Reshaping an antibody against a phage tail protein

The target is a phage major tail protein of the TP901-1 family, possibly just one domain of it: MAAVTTGKIARKYMAHFLDSGSLCGGTSGYERLGKDLEEYNVELNPDTETSKNIIGESTFKHNGYEVSSEADPYYAEADSVLSQKLQEIVDNRYTDDNLKTNAVEVHMWKEATSGAYEAYQQECYVTPTSYGGDTSGYQIPFTVNYVGERTKGTYNVTTGKFTAATSSVNTSSTGK

The starting antibody Fv, numbered sequentially along each chain: VH: EVQLQQSGAELVRPGALVKLSCKASGFTFTDDTMHWVKQRPEQGLELIGWIDPENGSTIYDPKFQDKASITADTSSNTAYLQLSSLTSEDTAVYYCARVTDKPFEYWGQGTTLTVSS VL: DIKMTQSPSSMSASLGESVTITCKASRDILEIVSWYQQKPWKSPKTLIYYSKKLADGVPSRFSGSGSGQDYSLTISSLESDDTATYYCLQPLSLPRTFGSGTKLELK

This is the structural model for those sequences.
Amino acid sequence: MAAVTTGKIARKYMAHFLDSGSLCGGTSGYERLGKDLEEYNVELNPDTETSKNIIGESTFKHNGYEVSSEADPYYAEADSVLSQKLQEIVDNRYTDDNLKTNAVEVHMWKEATSGAYEAYQQECYVTPTSYGGDTSGYQIPFTVNYVGERTKGTYNVTTGKFTAATSSVNTSSTGK
Amino acid sequence: EVQLQQSGAELVRPGALVKLSCKASGFTFTDDTMHWVKQRPEQGLELIGWIDPENGSTIYDPKFQDKASITADTSSNTAYLQLSSLTSEDTAVYYCARVTDKPFEYWGQGTTLTVSS
Amino acid sequence: DIKMTQSPSSMSASLGESVTITCKASRDILEIVSWYQQKPWKSPKTLIYYSKKLADGVPSRFSGSGSGQDYSLTISSLESDDTATYYCLQPLSLPRTFGSGTKLELK
């Protein structure tokens, strides 16, 4: 049932999906990342400052996050949608909304219903960083640059659908 | 009750084009994805692809990207599979299947396609 | 592609026996596997989903197990109605793939 109920959460249960179908103006379809990766991190890259005034007092300022992931290596497969999209981006040197899609981060230790897990959807840009590789295969490693706000919801691993959480808390703007 | 009613058997010539249908009832058509599966005689099941009727999004197995076109009509609750450039290797039974939170929970009765050379 | 290697390809067993059909995925599929029964000239019927969950109306003599890359379907106390071909499926990774099938016949 639930993948993990106690103890250490195995890395495989924190799953990453990318809407590879939407790349290059295509039709949506999520694909799981990680087949060639020993490591995949969502790097928060916090922008922080610490300063000291003329009387010796320290202050701290957090200017936000520049969130990215790196998929390296990525071994291309002729029959993979993601590989075909990455190749198209490389072939045409795209720099615009052809790179834009959505990523879904899935927490498989938090099952909402059978086959649906707590998840976060976020817009992102998929950027191939090189192409070539070595004698073990053709590679197109890429960076995922996350933009905008994360949307909490659920991801159903069977249907491949993300469903945003409906508001359960009144967010009235008329004060508190 | 959930029902997936597929169109009748087809006999077609090589090189032709055919469009198979799968009419859904007993559920909200746009809530789930509709899959198409090919089964050749004495062979196993092959996924062709699927459609999300809510937005028209499709995913194809790469083997079928140049062979198949999946569409849906939400006004009639019907999914379609179009197969082009038919050859004898396309002779098979074609199933539609509704995929919910349970994988391939409901299947149509199948449509037999025969491509005579 | 994730290859689903199903074995055996066919088998015979007697009424009342217990049989086990295996399916090996080429990669870890996180227990996201389902099992289907197909009788001749009929569409497949869901037996098990998510490795262990019994589908509605399926007898409890059917059970599933496994983790990582290795999964199995066990049919205990075989009945004549169990003569069929059985398939596994991984629906997690694109393209979604079926095993090659196991034909079960009663002696």

All structures and binding effects here are computed predictions, and none has been measured.

What does heavy Pro103Ser do in CDR-H3? Result: the design is predicted to bind worse than the starting antibody, our baseline. The proline rests against target Thr158, while the serine version yields no reliable model of the complex. Proline offers both a nonpolar surface and a stiff backbone, and losing either could matter. The baseline keeps it.

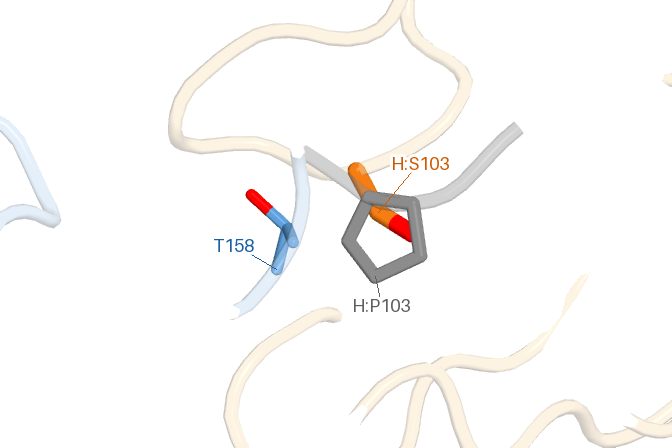
Heavy Pro103Ser beside target Thr158, with the old side chain in gray, the new one in orange and the target in blue. Each close-up shows one of several predicted models, with close polar atoms joined by dashes; the text follows the consensus of the predictions, so the two can differ.

How does heavy Asp52Ala + heavy Asp101Glu + light Arg96Trp fare? Result: predicted affinity is far lower, and the design is dropped. In the baseline, heavy Asp52 in CDR-H2 forms a salt bridge with target Lys161, light Arg96 in CDR-L3 hydrogen-bonds to the backbone of target Thr158, and heavy Asp101 in CDR-H3 only grazes the target. Alanine cannot pair with a charge, and tryptophan is a bulky substitute for a flexible hydrogen-bond donor. With three replacements and no dependable structure, however, none can be singled out.

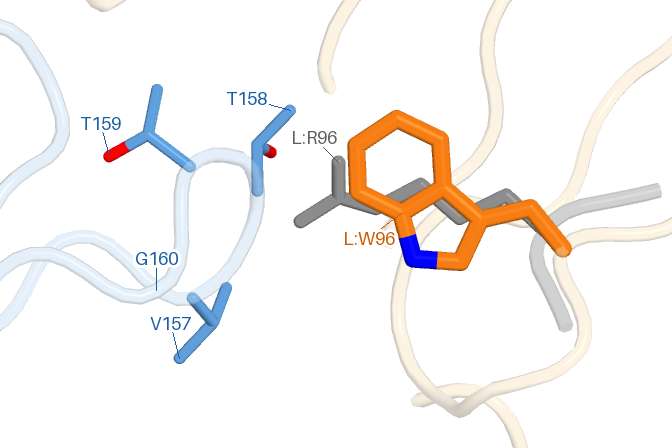
Light Arg96Trp with target Val157, Thr158, Thr159 and Gly160.

What about heavy Asp101Pro on its own? Result: this is expected to hurt badly, so the aspartate stays. It merely brushes target Ser114, Asn156, Thr158 and Thr159, yet with proline the antibody cannot be placed with confidence. Such light contacts do not explain the loss. Proline may instead force CDR-H3 into an unsuitable shape.

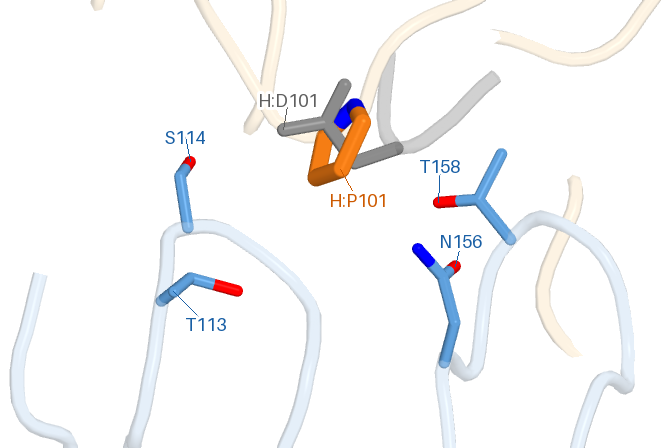
Heavy Asp101Pro near target Thr113, Ser114, Asn156 and Thr158.

What happens with light Arg27Trp in CDR-L1? Result: the modelled interface improves greatly, and this becomes the baseline. Arginine packs only against target Lys35, whereas tryptophan lies along target Arg32, Leu33, Gly34 and Lys35, where a strand runs into a loop. A broad, neutral ring probably suits this stretch because it can cover backbone and the hydrocarbon parts of side chains without adding positive charge beside two basic residues. Elsewhere, light Ile32 picks up target Met108, heavy Thr100 gains a backbone hydrogen bond to target Thr158, and light Tyr50 trades its hydrogen bond to that threonine for packing.

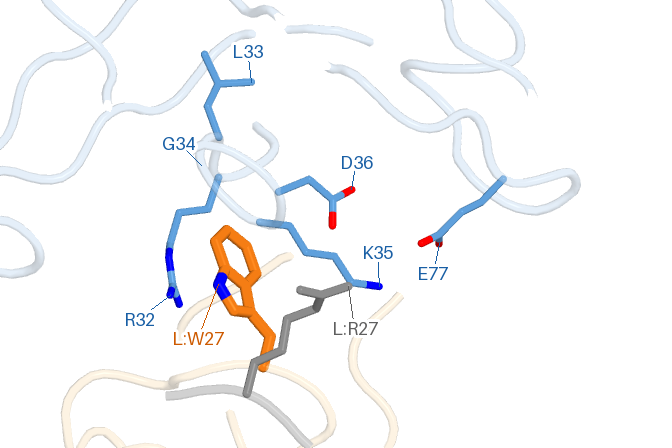
Light Arg27Trp with target Arg32 through Asp36 and Glu77.

Next door, what is the effect of light Asp28His? Result: the design is inferior by the score and is set aside. Aspartate packs against target Lys12, on a helix, and forms a salt bridge with it. Histidine retains only the backbone hydrogen bond to target Arg32, and light Leu30 also loses touch with that arginine. The missing negative charge is the likely cause.

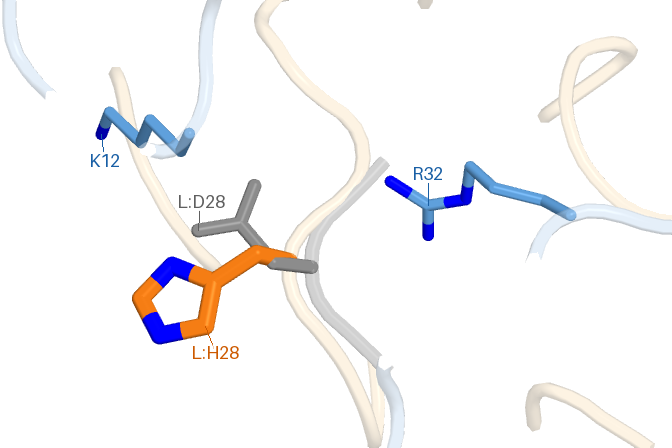
Light Asp28His with target Lys12 and Arg32.

How does light Leu30Thr behave in the same loop? Result: it is predicted to bind much worse, and leucine stays. Leucine sits among target Lys12, Tyr13, Arg32 and Met108. Threonine still reaches all four, but meets Arg32 through a hydrogen bond instead of packing. The backbone bond from light Asp28 to that arginine disappears, as does the contact of light Pro91 with target Thr158. This site seems to need nonpolar bulk more than an extra polar contact.

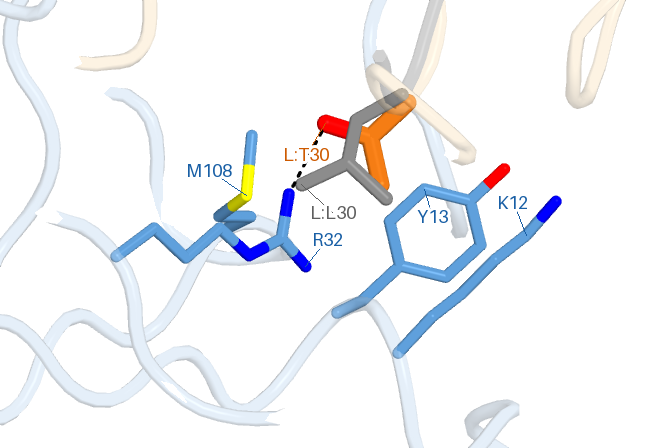
Light Leu30Thr among target Lys12, Tyr13, Arg32 and Met108.

Moving to CDR-L3, what does light Pro91Thr change? Result: predicted affinity is higher, and the replacement joins Trp27 in the baseline. Threonine preserves the packing against target Thr158 and adds a hydrogen bond to the backbone of target Val157, which proline cannot donate. That plausibly anchors this target loop more firmly. The heavy chain adjusts too: Trp50 now leans on target Thr159 and Lys161, and Asp101 makes a backbone hydrogen bond to target Ser114. Heavy Glu54 loses its salt bridge to target Lys161 and heavy Thr100 its bond to target Thr158, so the gain is the net of several changes.

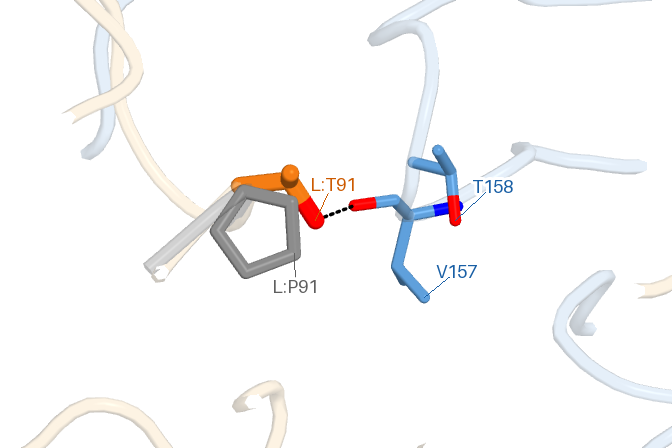
Light Pro91Thr beside target Val157 and Thr158.

Two positions along, how does light Ser93Asp do? Result: the modelled interface deteriorates, so serine remains. Serine hardly reaches target Arg32, and aspartate forms a salt bridge with it, but the antibody also shifts on the target. Heavy Trp50 comes away from target Thr159 and Lys161, and heavy Pro62 from target Val81. Although heavy Glu54 regains its salt bridge, the new charge pairs apparently do not pay for the lost packing.

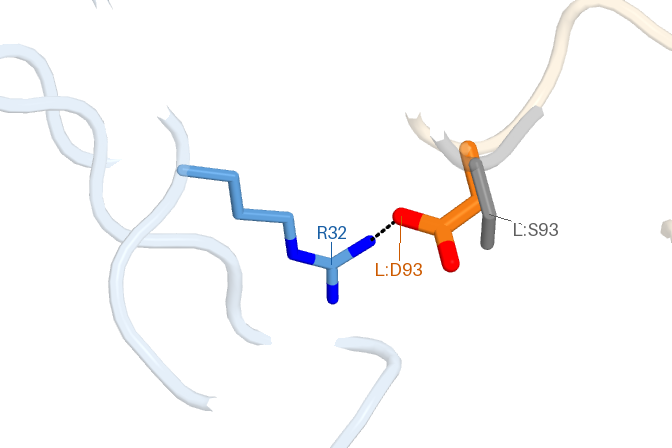
Light Ser93Asp and target Arg32, with the old binder laid onto the new pose.

What comes of heavy Glu105Asp in CDR-H3? Result: predicted binding is essentially unchanged, and the baseline stands. Neither acid makes a lasting contact with the target. The backbone bond from heavy Asp101 to target Ser114 is lost, at no evident cost.

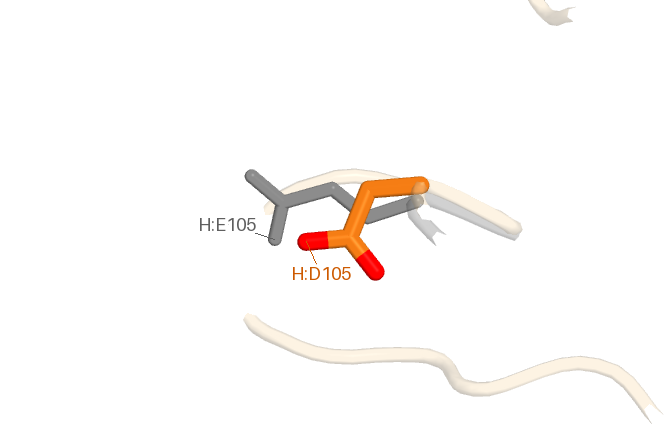
Heavy Glu105Asp, with no target residue close enough to draw.

What does light Tyr50Phe do in CDR-L2? Result: it is expected to hurt and is not adopted. In this baseline, tyrosine packs on target Gly115 and Val157 and hydrogen-bonds to target Thr158. Phenylalanine keeps the packing and also touches target Met1, but has no hydroxyl for the bond. Light Glu31 loses its hydrogen bond to target Tyr13 as well. These polar losses may account for the drop in this setting.

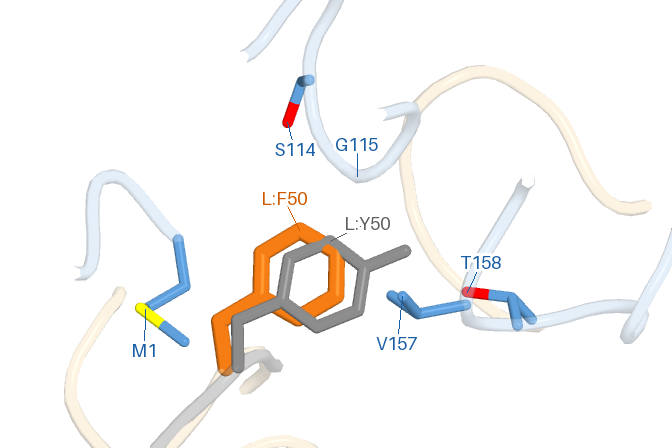
Light Tyr50Phe with target Met1, Ser114, Gly115, Val157 and Thr158.

Back in CDR-H3, what about heavy Phe104Asp? Result: predicted affinity falls, and phenylalanine is retained. Its ring packs against target Thr158, while aspartate makes no persistent contact. This position also typically lies where the heavy and light domains meet, so a charge could disturb their pairing.

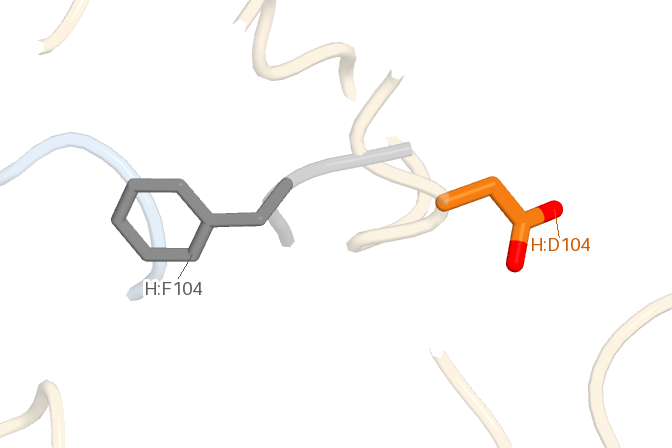
Heavy Phe104Asp, with the old binder laid onto the new pose and no target residue near enough to draw.

What happens with light Trp27Arg, now that light Thr91 is present? Result: the design is far inferior by the score, so tryptophan stays. The ring covers target Arg32 through Lys35, and with arginine there is no trustworthy placement of the antibody. Thr91 evidently cannot make up for that packing.

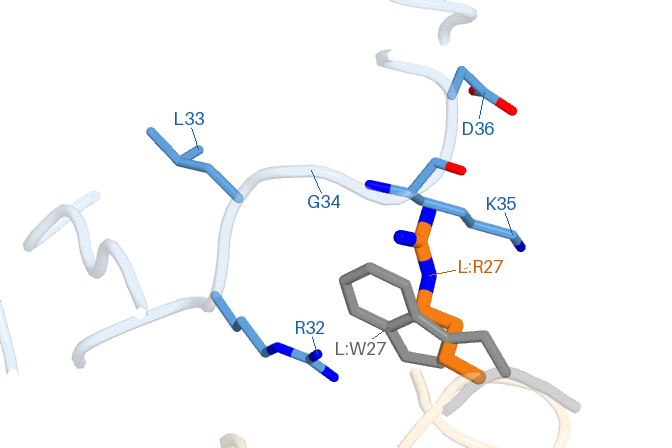
Light Trp27Arg with target Arg32 through Asp36, the variant laid onto the earlier design's pose.

How does light Asp28Thr compare? Result: it is predicted to bind worse, leaving the baseline as it is. Like histidine, threonine keeps the backbone bond to target Arg32 but gives up both the packing and the salt bridge with target Lys12. Light Ser93 gains a hydrogen bond to target Arg32, while heavy Pro62, Asp101 and Phe104 lose contacts. Two quite different replacements now suggest that Lys12 favors an acidic partner.

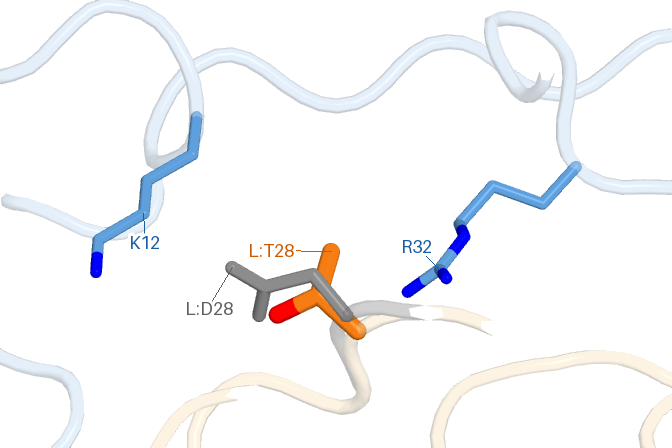
Light Asp28Thr with target Lys12 and Arg32.

What does heavy Glu105Asp + light Ile29Val + light Tyr50Phe do? Result: the combination is superior by the score, and all three enter the baseline. Heavy Asp105 remains clear of the target. Light Val29, in CDR-L1, only skims target Arg32, as isoleucine does. Light Phe50 keeps the packing on target Gly115 and Val157 without the hydrogen bond to Thr158. These contacts do not explain the gain. Alone, Glu105Asp is neutral and Tyr50Phe unfavorable, so Val29 might subtly reshape its loop, but it is never tested separately and the effect may need the combination.

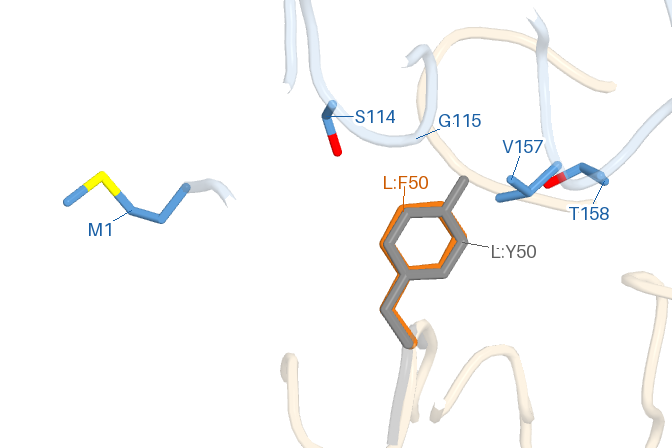
Light Tyr50Phe, one of the three replacements, with target Met1, Ser114, Gly115, Val157 and Thr158.

In CDR-H2, what follows from heavy Ile59Gly? Result: the score is about level, and isoleucine is kept. It has only glancing contact with target Ser28 and Gly160, and glycine has no stable contact at all. This side chain appears to contribute little in the current pose.

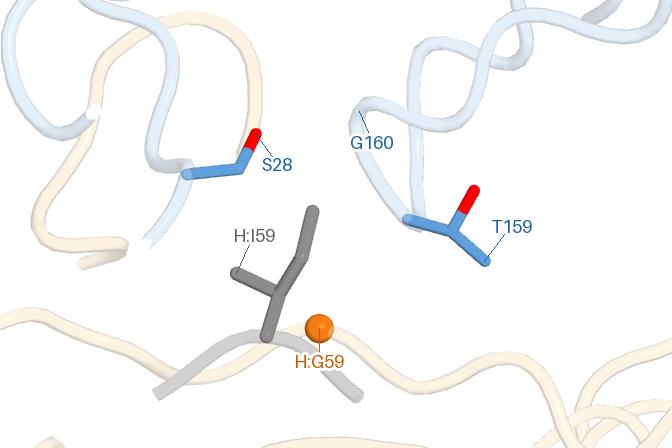
Heavy Ile59Gly near target Ser28, Thr159 and Gly160.

How does light Ser93Asp fare on this baseline? Result: predicted affinity is much lower, and serine stays. Here serine hydrogen-bonds to target Arg32, whereas aspartate only packs against it, with no salt bridge. Heavy Trp50 again loses its packing on target Thr159 and Lys161, along with a hydrogen bond to the Thr159 backbone, while heavy Asp52 and Glu54 gain contacts with Lys161. Both tests suggest that aspartate at this position unsettles the heavy chain's fit some distance away.

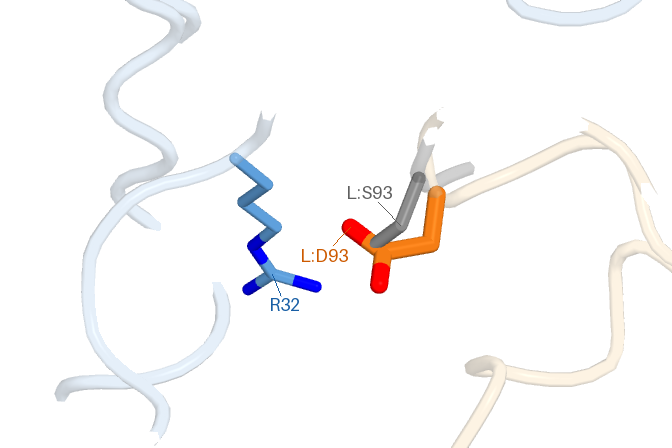
Light Ser93Asp beside target Arg32.

And what does light Trp27Arg do on this baseline? Result: the modelled interface deteriorates sharply, so the replacement is not kept. This time the complex can be modelled, and arginine touches only target Lys35, leaving Arg32, Leu33 and Gly34 without the ring's cover. New packing by heavy Val99 on target Thr159 and by light Phe50 on target Ser114 does not compensate.

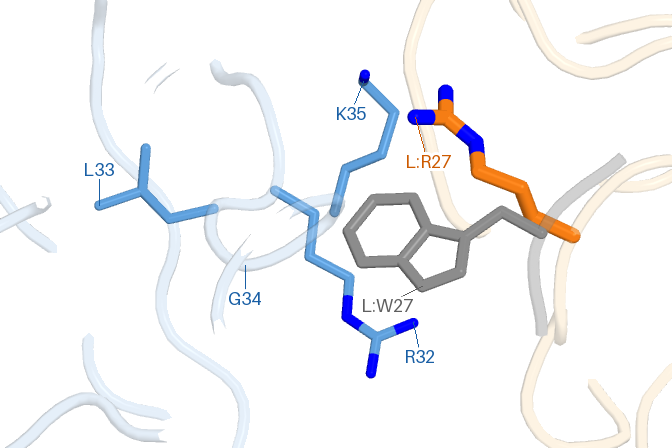
Light Trp27Arg with target Arg32, Leu33, Gly34 and Lys35.

The best design overall carries heavy Glu105Asp and light Arg27Trp + Ile29Val + Tyr50Phe + Pro91Thr. It has a confidently modelled interface and is predicted to bind far better than the start: VH: EVQLQQSGAELVRPGALVKLSCKASGFTFTDDTMHWVKQRPEQGLELIGWIDPENGSTIYDPKFQDKASITADTSSNTAYLQLSSLTSEDTAVYYCARVTDKPFDYWGQGTTLTVSS VL: DIKMTQSPSSMSASLGESVTITCKASWDVLEIVSWYQQKPWKSPKTLIYFSKKLADGVPSRFSGSGSGQDYSLTISSLESDDTATYYCLQTLSLPRTFGSGTKLELK

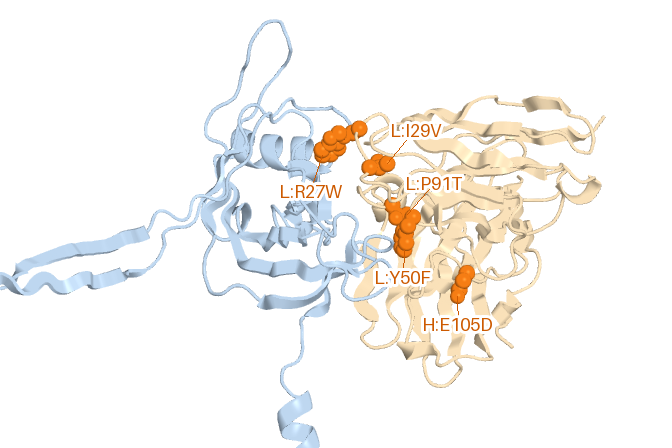
The whole final complex, with the target in pale blue, the binder in pale orange and the side chains that differ from the start as orange spheres.

So what does this target want? The predictions favor a light CDR-L1 with a broad aromatic ring at 27 lying along target Arg32 to Lys35, an acid at 28 facing target Lys12, and a leucine-sized nonpolar group at 30 against target Lys12, Tyr13 and Met108. Tryptophan at 27 has the strongest support, beating arginine by a wide margin in every setting tried.

Around the target loop from Val157 to Thr159, they favor backbone hydrogen bonds surrounded by packing. Light Thr91 supplies a small donor, and heavy Pro103 and Phe104 are best left nonpolar. The best model also has bonds from light Arg96 and heavy Trp50 to this loop and a salt bridge from heavy Asp52 to target Lys161, though none is tested alone. Light 50 holds an aromatic ring against target Gly115 and Val157, with phenylalanine favored only alongside its two companion replacements. Heavy 59 and 105 tolerate the changes tried.

The predictions argue against proline at heavy 101, threonine at light 30, and aspartate in place of the small, neutral serine at light 93. On this surface, a new hydrogen bond or salt bridge is expected to help only when the packing around the interface survives it.